Q: Which surface of the target does the binder cover?

A: The target is a tetratricopeptide repeat protein from Gammaproteobacteria. The binder, a 71-residue minibinder, lays two helices across a largely helical face, where aromatic and aliphatic side chains are bordered by charged ones. All structures and outcomes here are computed predictions, not measurements.

Q: Here is the target sequence: MKNQQNIQDVMKDWESYTLRADELYHQQQYKSASKTFSKSVDLIEPWLERDEKDANKVMHLFVLSCHNTAHAFSQSGRSKEAEYYYSHAHFRLLSLISRPKRSARIMENALFELKTTLSQLKYFLMAMNKQQLAGNIQEESIRVLRQSYVNYVEDVFTV

And here is the starting binder: MRRLRFSEEEEIMLEDAIEFIRRLSERYGDDPDARELIRNYVRELRERYKDRPELLEAVAKRYGLDLEEFE

Do the binder mutations L4G/R27Q reduce its affinity for the target?

A: Yes, they are predicted to reduce it. R27, on the binder's first helix, forms a salt bridge with target E140 and rests against R143. Neutral glutamine keeps neither contact, and binder D31 loses its hydrogen bond to target N136. Loop position 4 has no lasting contact either way, so R27Q is the likelier cause.

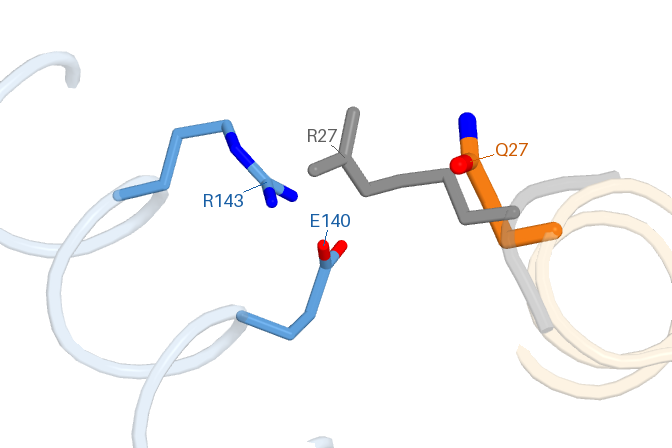
R27Q beside target E140 and R143, with the old side chain gray, the new one orange and target residues blue. Only one of the repeated predictions is pictured each time, with dashes for its possible hydrogen bonds; the text goes by what most predictions agree on, which may be fewer bonds.

Q: Assume F6M/R23Y are introduced instead. Is binding predicted to drop?

A: Yes, it is predicted to drop. On the first helix, methionine gives up the packing of F6 against target P46. Tyrosine at 23 adds hydrogen bonds to target E140 and R143, but binder D31 again loses target N136. New hydrogen bonds need not mean a better design.

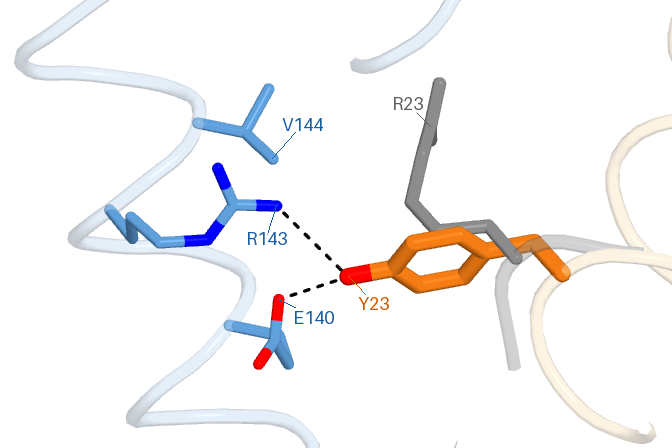
R23Y with target E140, R143 and V144.

Q: Does E10M/R43P bind less well than the best design so far?

A: Yes, less well in the prediction. Position 10 stays off the target. R43P removes a positive charge near target K80, but puts proline inside the binder's second helix. Distortion of that helix may explain why binder Y41 stops packing against target S87 and H88.

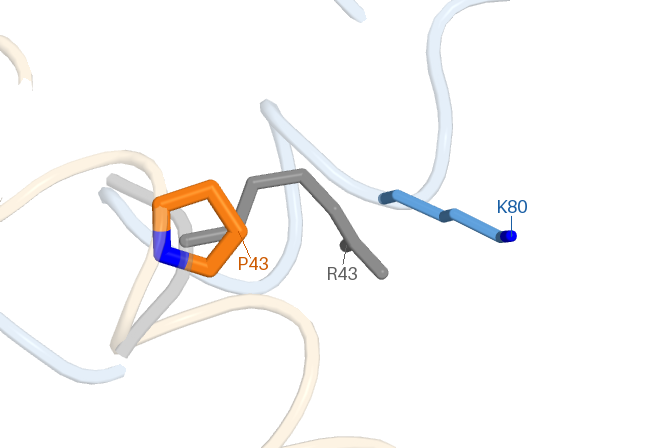
R43P near target K80.

Q: What's the verdict on F20Y/E36K?

A: Very unfavourable, with much weaker predicted binding and no reliable placement of the binder. F20 had packed against target F91, and tyrosine adds a polar hydroxyl there. E36, on the second helix, had paired with target K130, which a lysine should repel. This design cannot separate the two effects.

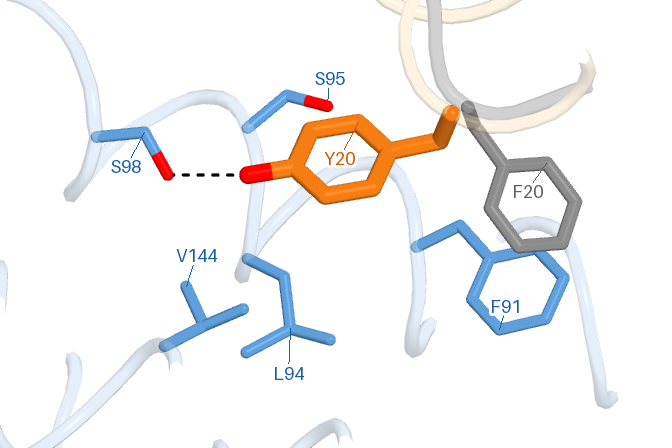
F20Y among target F91, L94, S95, S98 and V144.

Q: Say whether E10R/N40L raises binding.

A: It does in the prediction, and becomes the best design so far. Position 10 still makes no lasting contact. On the second helix, leucine trades the hydrogen bond from N40 to target E83 for packing against both K80 and E83, whose carbon stems may suit a nonpolar neighbour. Nearby, binder L37 and Y41 gain contacts with target S87 while giving up others, and binder E36 switches from target K130 to K80.

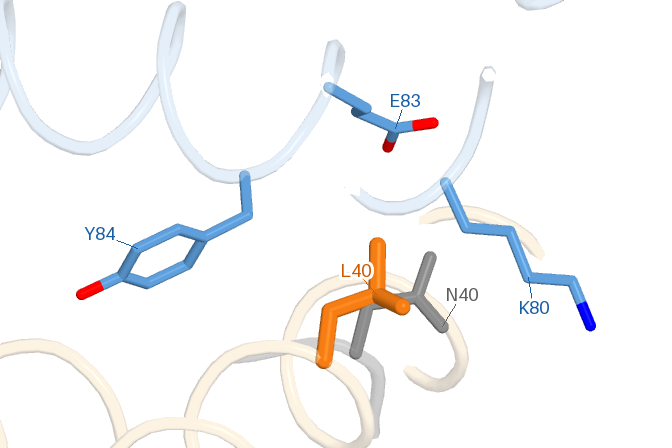
N40L with target K80, E83 and Y84.

Q: Building on that, does R23L/E36K leave binding unchanged?

A: No, predicted binding falls sharply, and the binder has no dependable position. Both mutations remove a salt bridge of the best design so far: R23 with target E140, and E36 with target K80. Leucine cannot pair with an acid, and lysine brings a like charge toward K80.

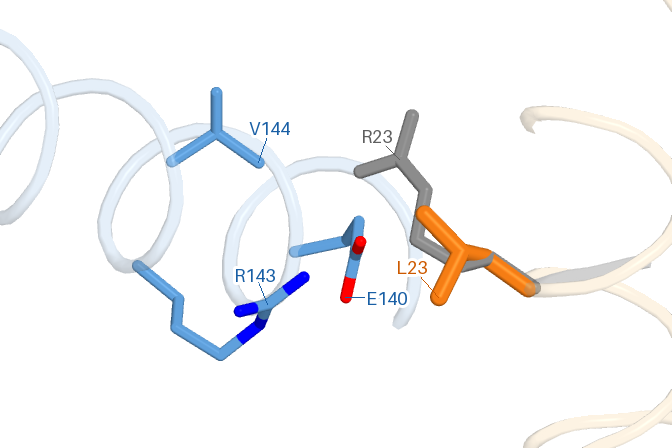
R23L, overlaid on the earlier design's pose, with target E140, R143 and V144.

Q: Does L40T/Y41K reduce affinity?

A: Yes, predicted affinity is far lower, with no convincing complex. L40 had packed against target K80 and E83, and Y41 against target Y84 and S87. Threonine is shorter than leucine and less comfortable in a helix, while lysine replaces a flat ring with a flexible, charged chain. Either could disrupt the second helix's fit.

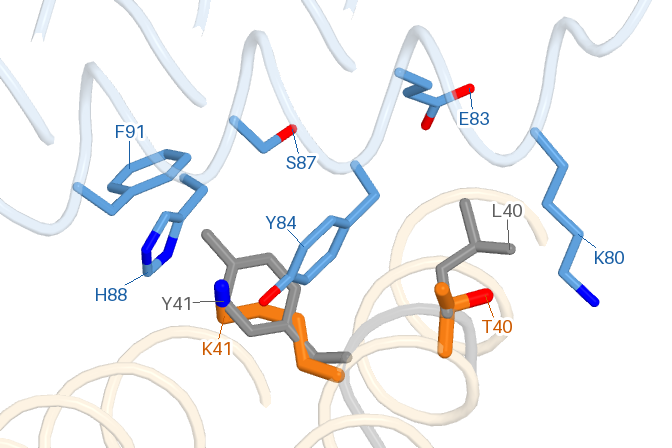
L40T/Y41K with target K80, E83, Y84, S87, H88 and F91.

Q: With F6E/F20H, is binding predicted to drop?

A: No, it is predicted to stay about level, and the mutations are not kept. By now F6 only grazes the target, and glutamate just brushes target R50. Histidine at 20 still packs against target F91, suggesting that a smaller, more polar ring can serve. Binder M13 loses target P46 at no evident cost.

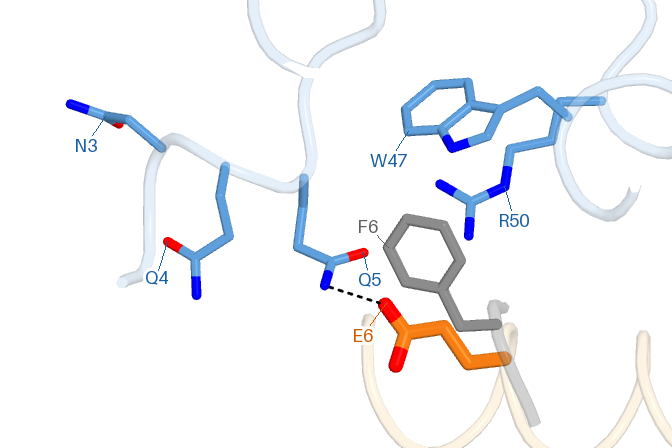
F6E near target Q5, W47 and R50.

Q: Does M1Q/L37Q bind less well than the best design so far?

A: Yes, far less well by prediction, and no trustworthy pose emerges. M1 sits at the binder's tip, with no lasting target contact. L37, on the second helix, had packed against target E83 and S87. Burying a polar amide in place of that leucine is the more plausible problem.

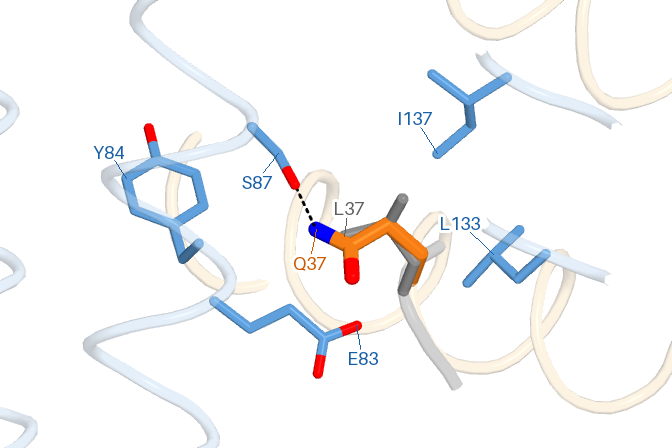
L37Q among target E83, Y84, S87, L133 and I137.

Q: What's the verdict on R3K/Y41H?

A: Favourable: predicted binding improves, making this the best design so far. Loop position 3 stays off the target. Histidine at 41 keeps the tyrosine's packing against target Y84 and S87, adds H88 and F91, and hydrogen-bonds to S87. Binder L37 also regains target L133. The compact ring probably fits more snugly while still supplying a polar partner, though it is not tested alone.

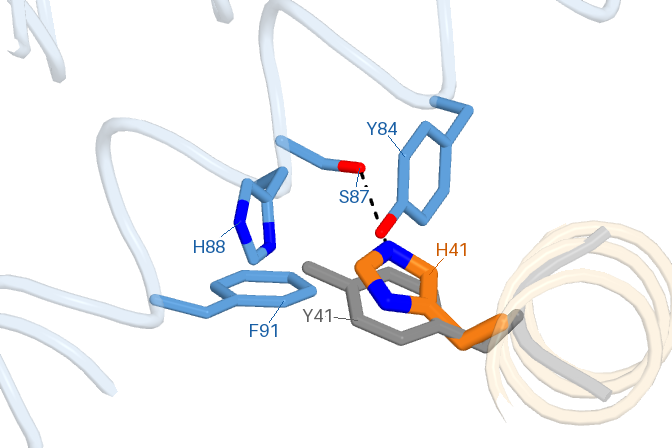
Y41H with target Y84, S87, H88 and F91.

Q: From there, say whether F20V/R27W raises binding.

A: It doesn't; it lowers predicted binding. Valine keeps target F91 but, unlike F20, does not reach L94. Tryptophan packs against target F91, E140 and V144, yet both salt bridges to E140, from binder R27 and R23, disappear. So does the bond from binder D31 to target N136. The added bulk apparently does not repay these losses.

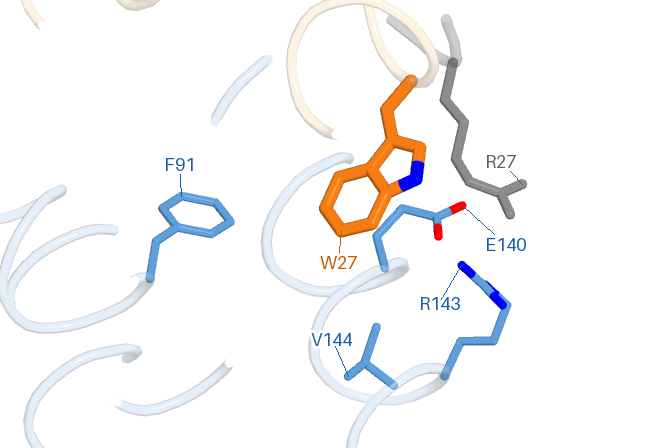
R27W with target F91, E140, R143 and V144.

Q: Does H41R/R48Q leave binding unchanged?

A: No, predicted binding goes down steeply. Arginine at 41 hydrogen-bonds to target S87 and H88 but no longer packs against them. Further along the second helix, glutamine exchanges the salt bridges from R48 to target D42 and E45 for a hydrogen bond to Y84. Both the looser fit and the lost charge pairing could contribute.

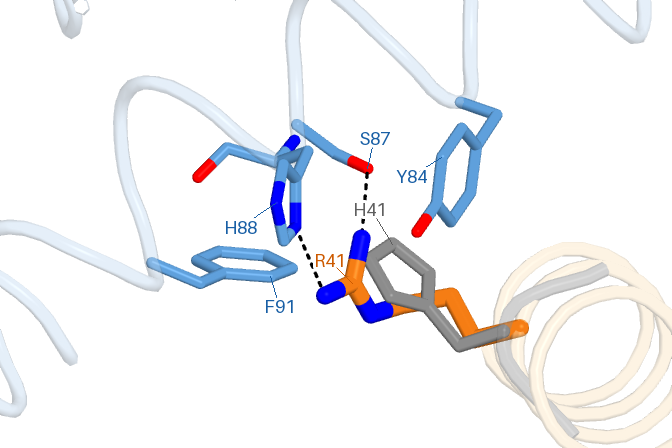
H41R with target Y84, S87, H88 and F91.

Q: Does R23K/E36K reduce affinity?

A: Yes, predicted affinity drops greatly, and the binder's placement becomes uncertain. Lysine at 23 preserves the charge that pairs with target E140. E36, however, had bridged target K80 and K130, so E36K puts a positive charge between two others. That reversal is the stronger suspect, having now failed with three different partners.

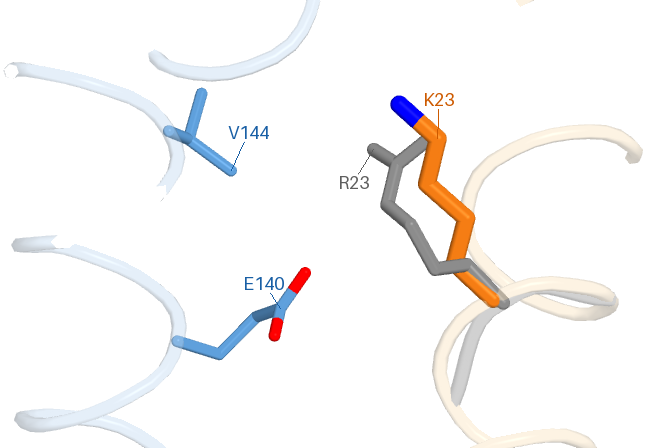
R23K with target E140 and V144.

Q: Suppose E9L/H41M are introduced. Is binding predicted to drop?

A: Yes, by a large margin. On the first helix, leucine packs against target P46 and E49 but forfeits the salt bridge from E9 to target R50. Methionine at 41 retains target Y84 and F91 while losing S87 and H88. Each mutation keeps some packing and removes a polar interaction, which may be the cost.

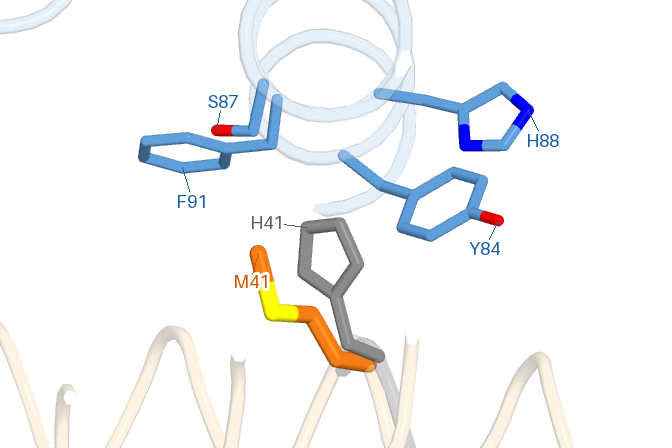
H41M with target Y84, S87, H88 and F91.

Q: Does E9Y/D31H bind less well than the best design so far?

A: Yes, it is predicted to bind much less well, without a credible docked position. E9 had paired with target R50, and D31, in the loop between the first two helices, had hydrogen-bonded to target N136. Replacing both acids with rings may loosen the two ends of the first helix together.

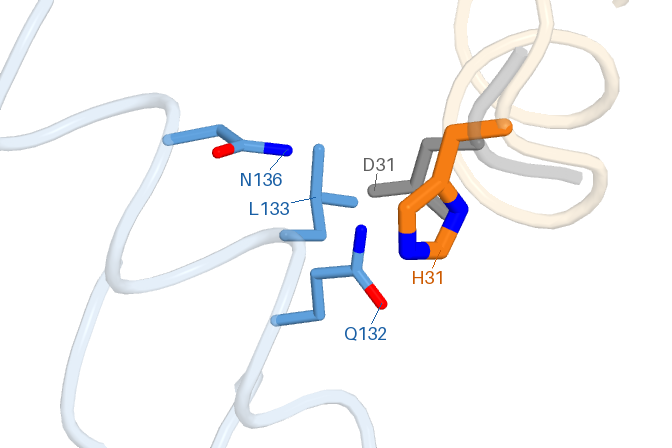
D31H, overlaid on the earlier design's pose, with target Q132, L133 and N136.

Q: What's the verdict on F6E/R10Q?

A: Neutral. Predicted binding is about the same, and neither mutation is carried forward. Glutamate loses the packing of F6 against target P46, and position 10 remains out of contact. Binder R48 also loses its salt bridge to target D42. These contacts seem dispensable.

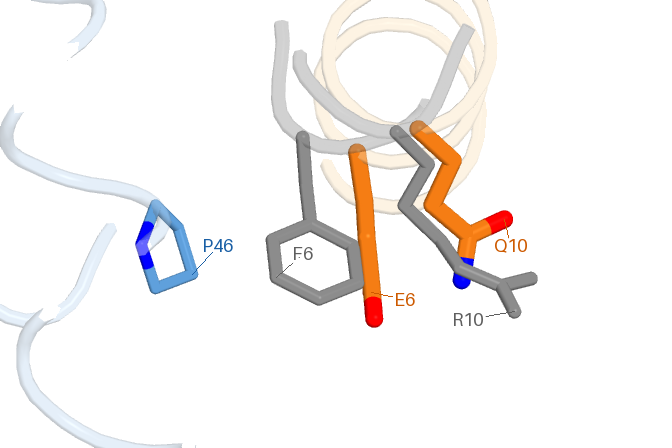
F6E/R10Q with target P46.

Q: Say whether F20M/R48Y raises binding.

A: It doesn't; predicted binding is far lower, and the binder shifts on the target. Methionine keeps target F91 but loses L94. Tyrosine at 48 merely skims target D42, where arginine had paired with both D42 and E45. As with R48Q, leaving this acidic patch without a positive partner is a plausible cause.

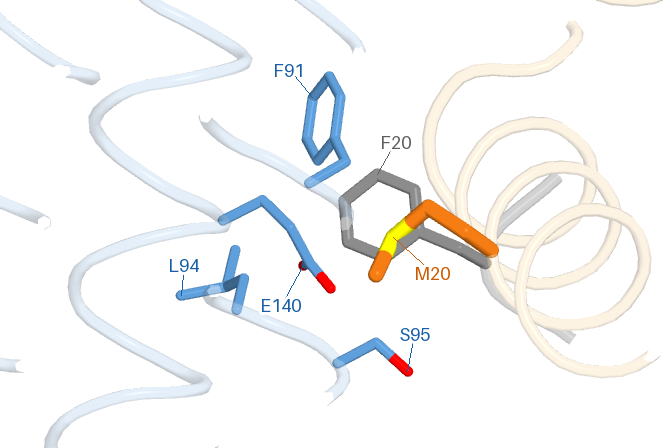
F20M with target F91, L94, S95 and E140.

Q: Does E36K/L37F leave binding unchanged?

A: No, predicted binding falls a long way, with no reliable arrangement of the two proteins. E36K again reverses the charge facing target K80 and K130. L37 had nestled among target E83, S87, F91 and L133, where phenylalanine might be too bulky, but the accompanying E36K makes that impossible to judge.

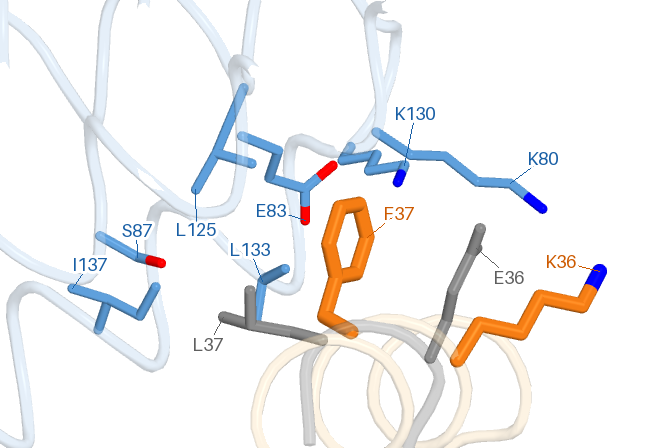
E36K/L37F, overlaid on the earlier design's pose, with target K80, E83, S87, K130 and L133.

Q: Does A34M/E71D reduce affinity?

A: No, it raises predicted affinity, and both mutations are kept. A34, early in the second helix, hardly reaches target L133, whereas the longer methionine packs against it. Binder L24 and Y28 gain contacts with target E140, though binder R48 loses target D42. Terminal position 71 stays off the target, so added hydrophobic contact at 34 is the likelier explanation.

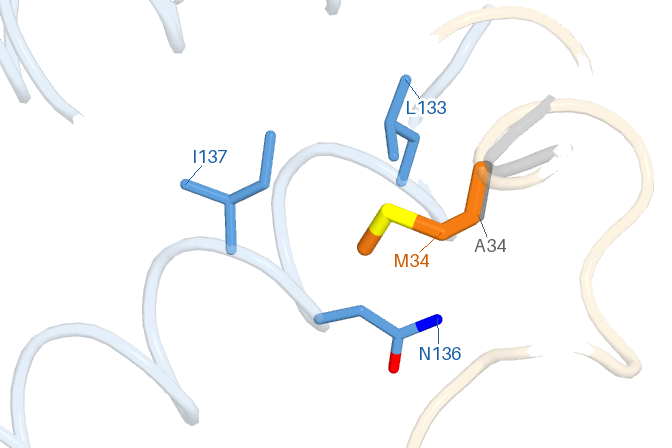
A34M with target L133, N136 and I137.

Q: Which design is best overall?

A: That last one, carrying R3K/E10R/A34M/N40L/Y41H/E71D. It is predicted to bind far better than the start, with a confidently modelled interface.

Its sequence is: MRKLRFSEEREIMLEDAIEFIRRLSERYGDDPDMRELIRLHVRELRERYKDRPELLEAVAKRYGLDLEEFD

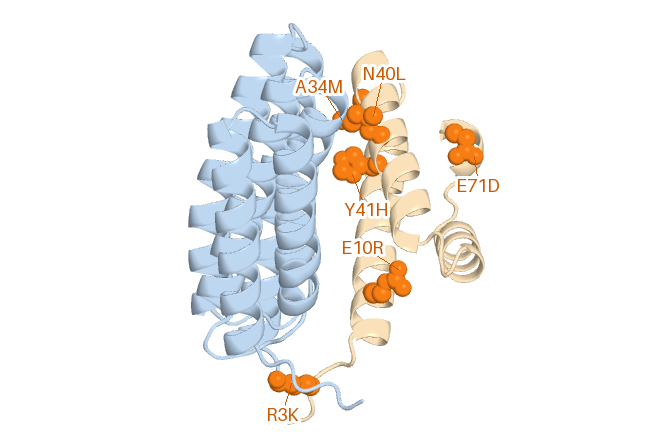
The final complex, with the target pale blue, the binder pale orange and side chains that differ from the start as orange spheres.

Q: What does this target want from a binder?

A: The predictions favour close packing in the centre and complementary charges around it, though mutations come in pairs, so individual roles remain inferences.

On the binder's second helix, they favour methionine at 34 against target L133, leucine at 37 among target E83, S87, F91 and L133, and leucine at 40 against target K80. Binder position 41 does best with histidine, which packs against target Y84, H88 and F91 and hydrogen-bonds to S87. On the first helix, a ring at 20 suits target F91, with phenylalanine and histidine both tolerated.

Around that centre, they favour acids at binder positions 9 and 36, facing target R50 and K80, and arginines at 23 and 27, facing target E140. Binder R48 pairs with target E45, and binder D31 holds target N136. Binder positions 6 and 10 appear forgiving.

The predictions argue against lysine at 36, a polar replacement for L37, long flexible side chains at 41, proline within the second helix, and trading away the salt bridges at 9, 27 or 48 for uncharged contacts.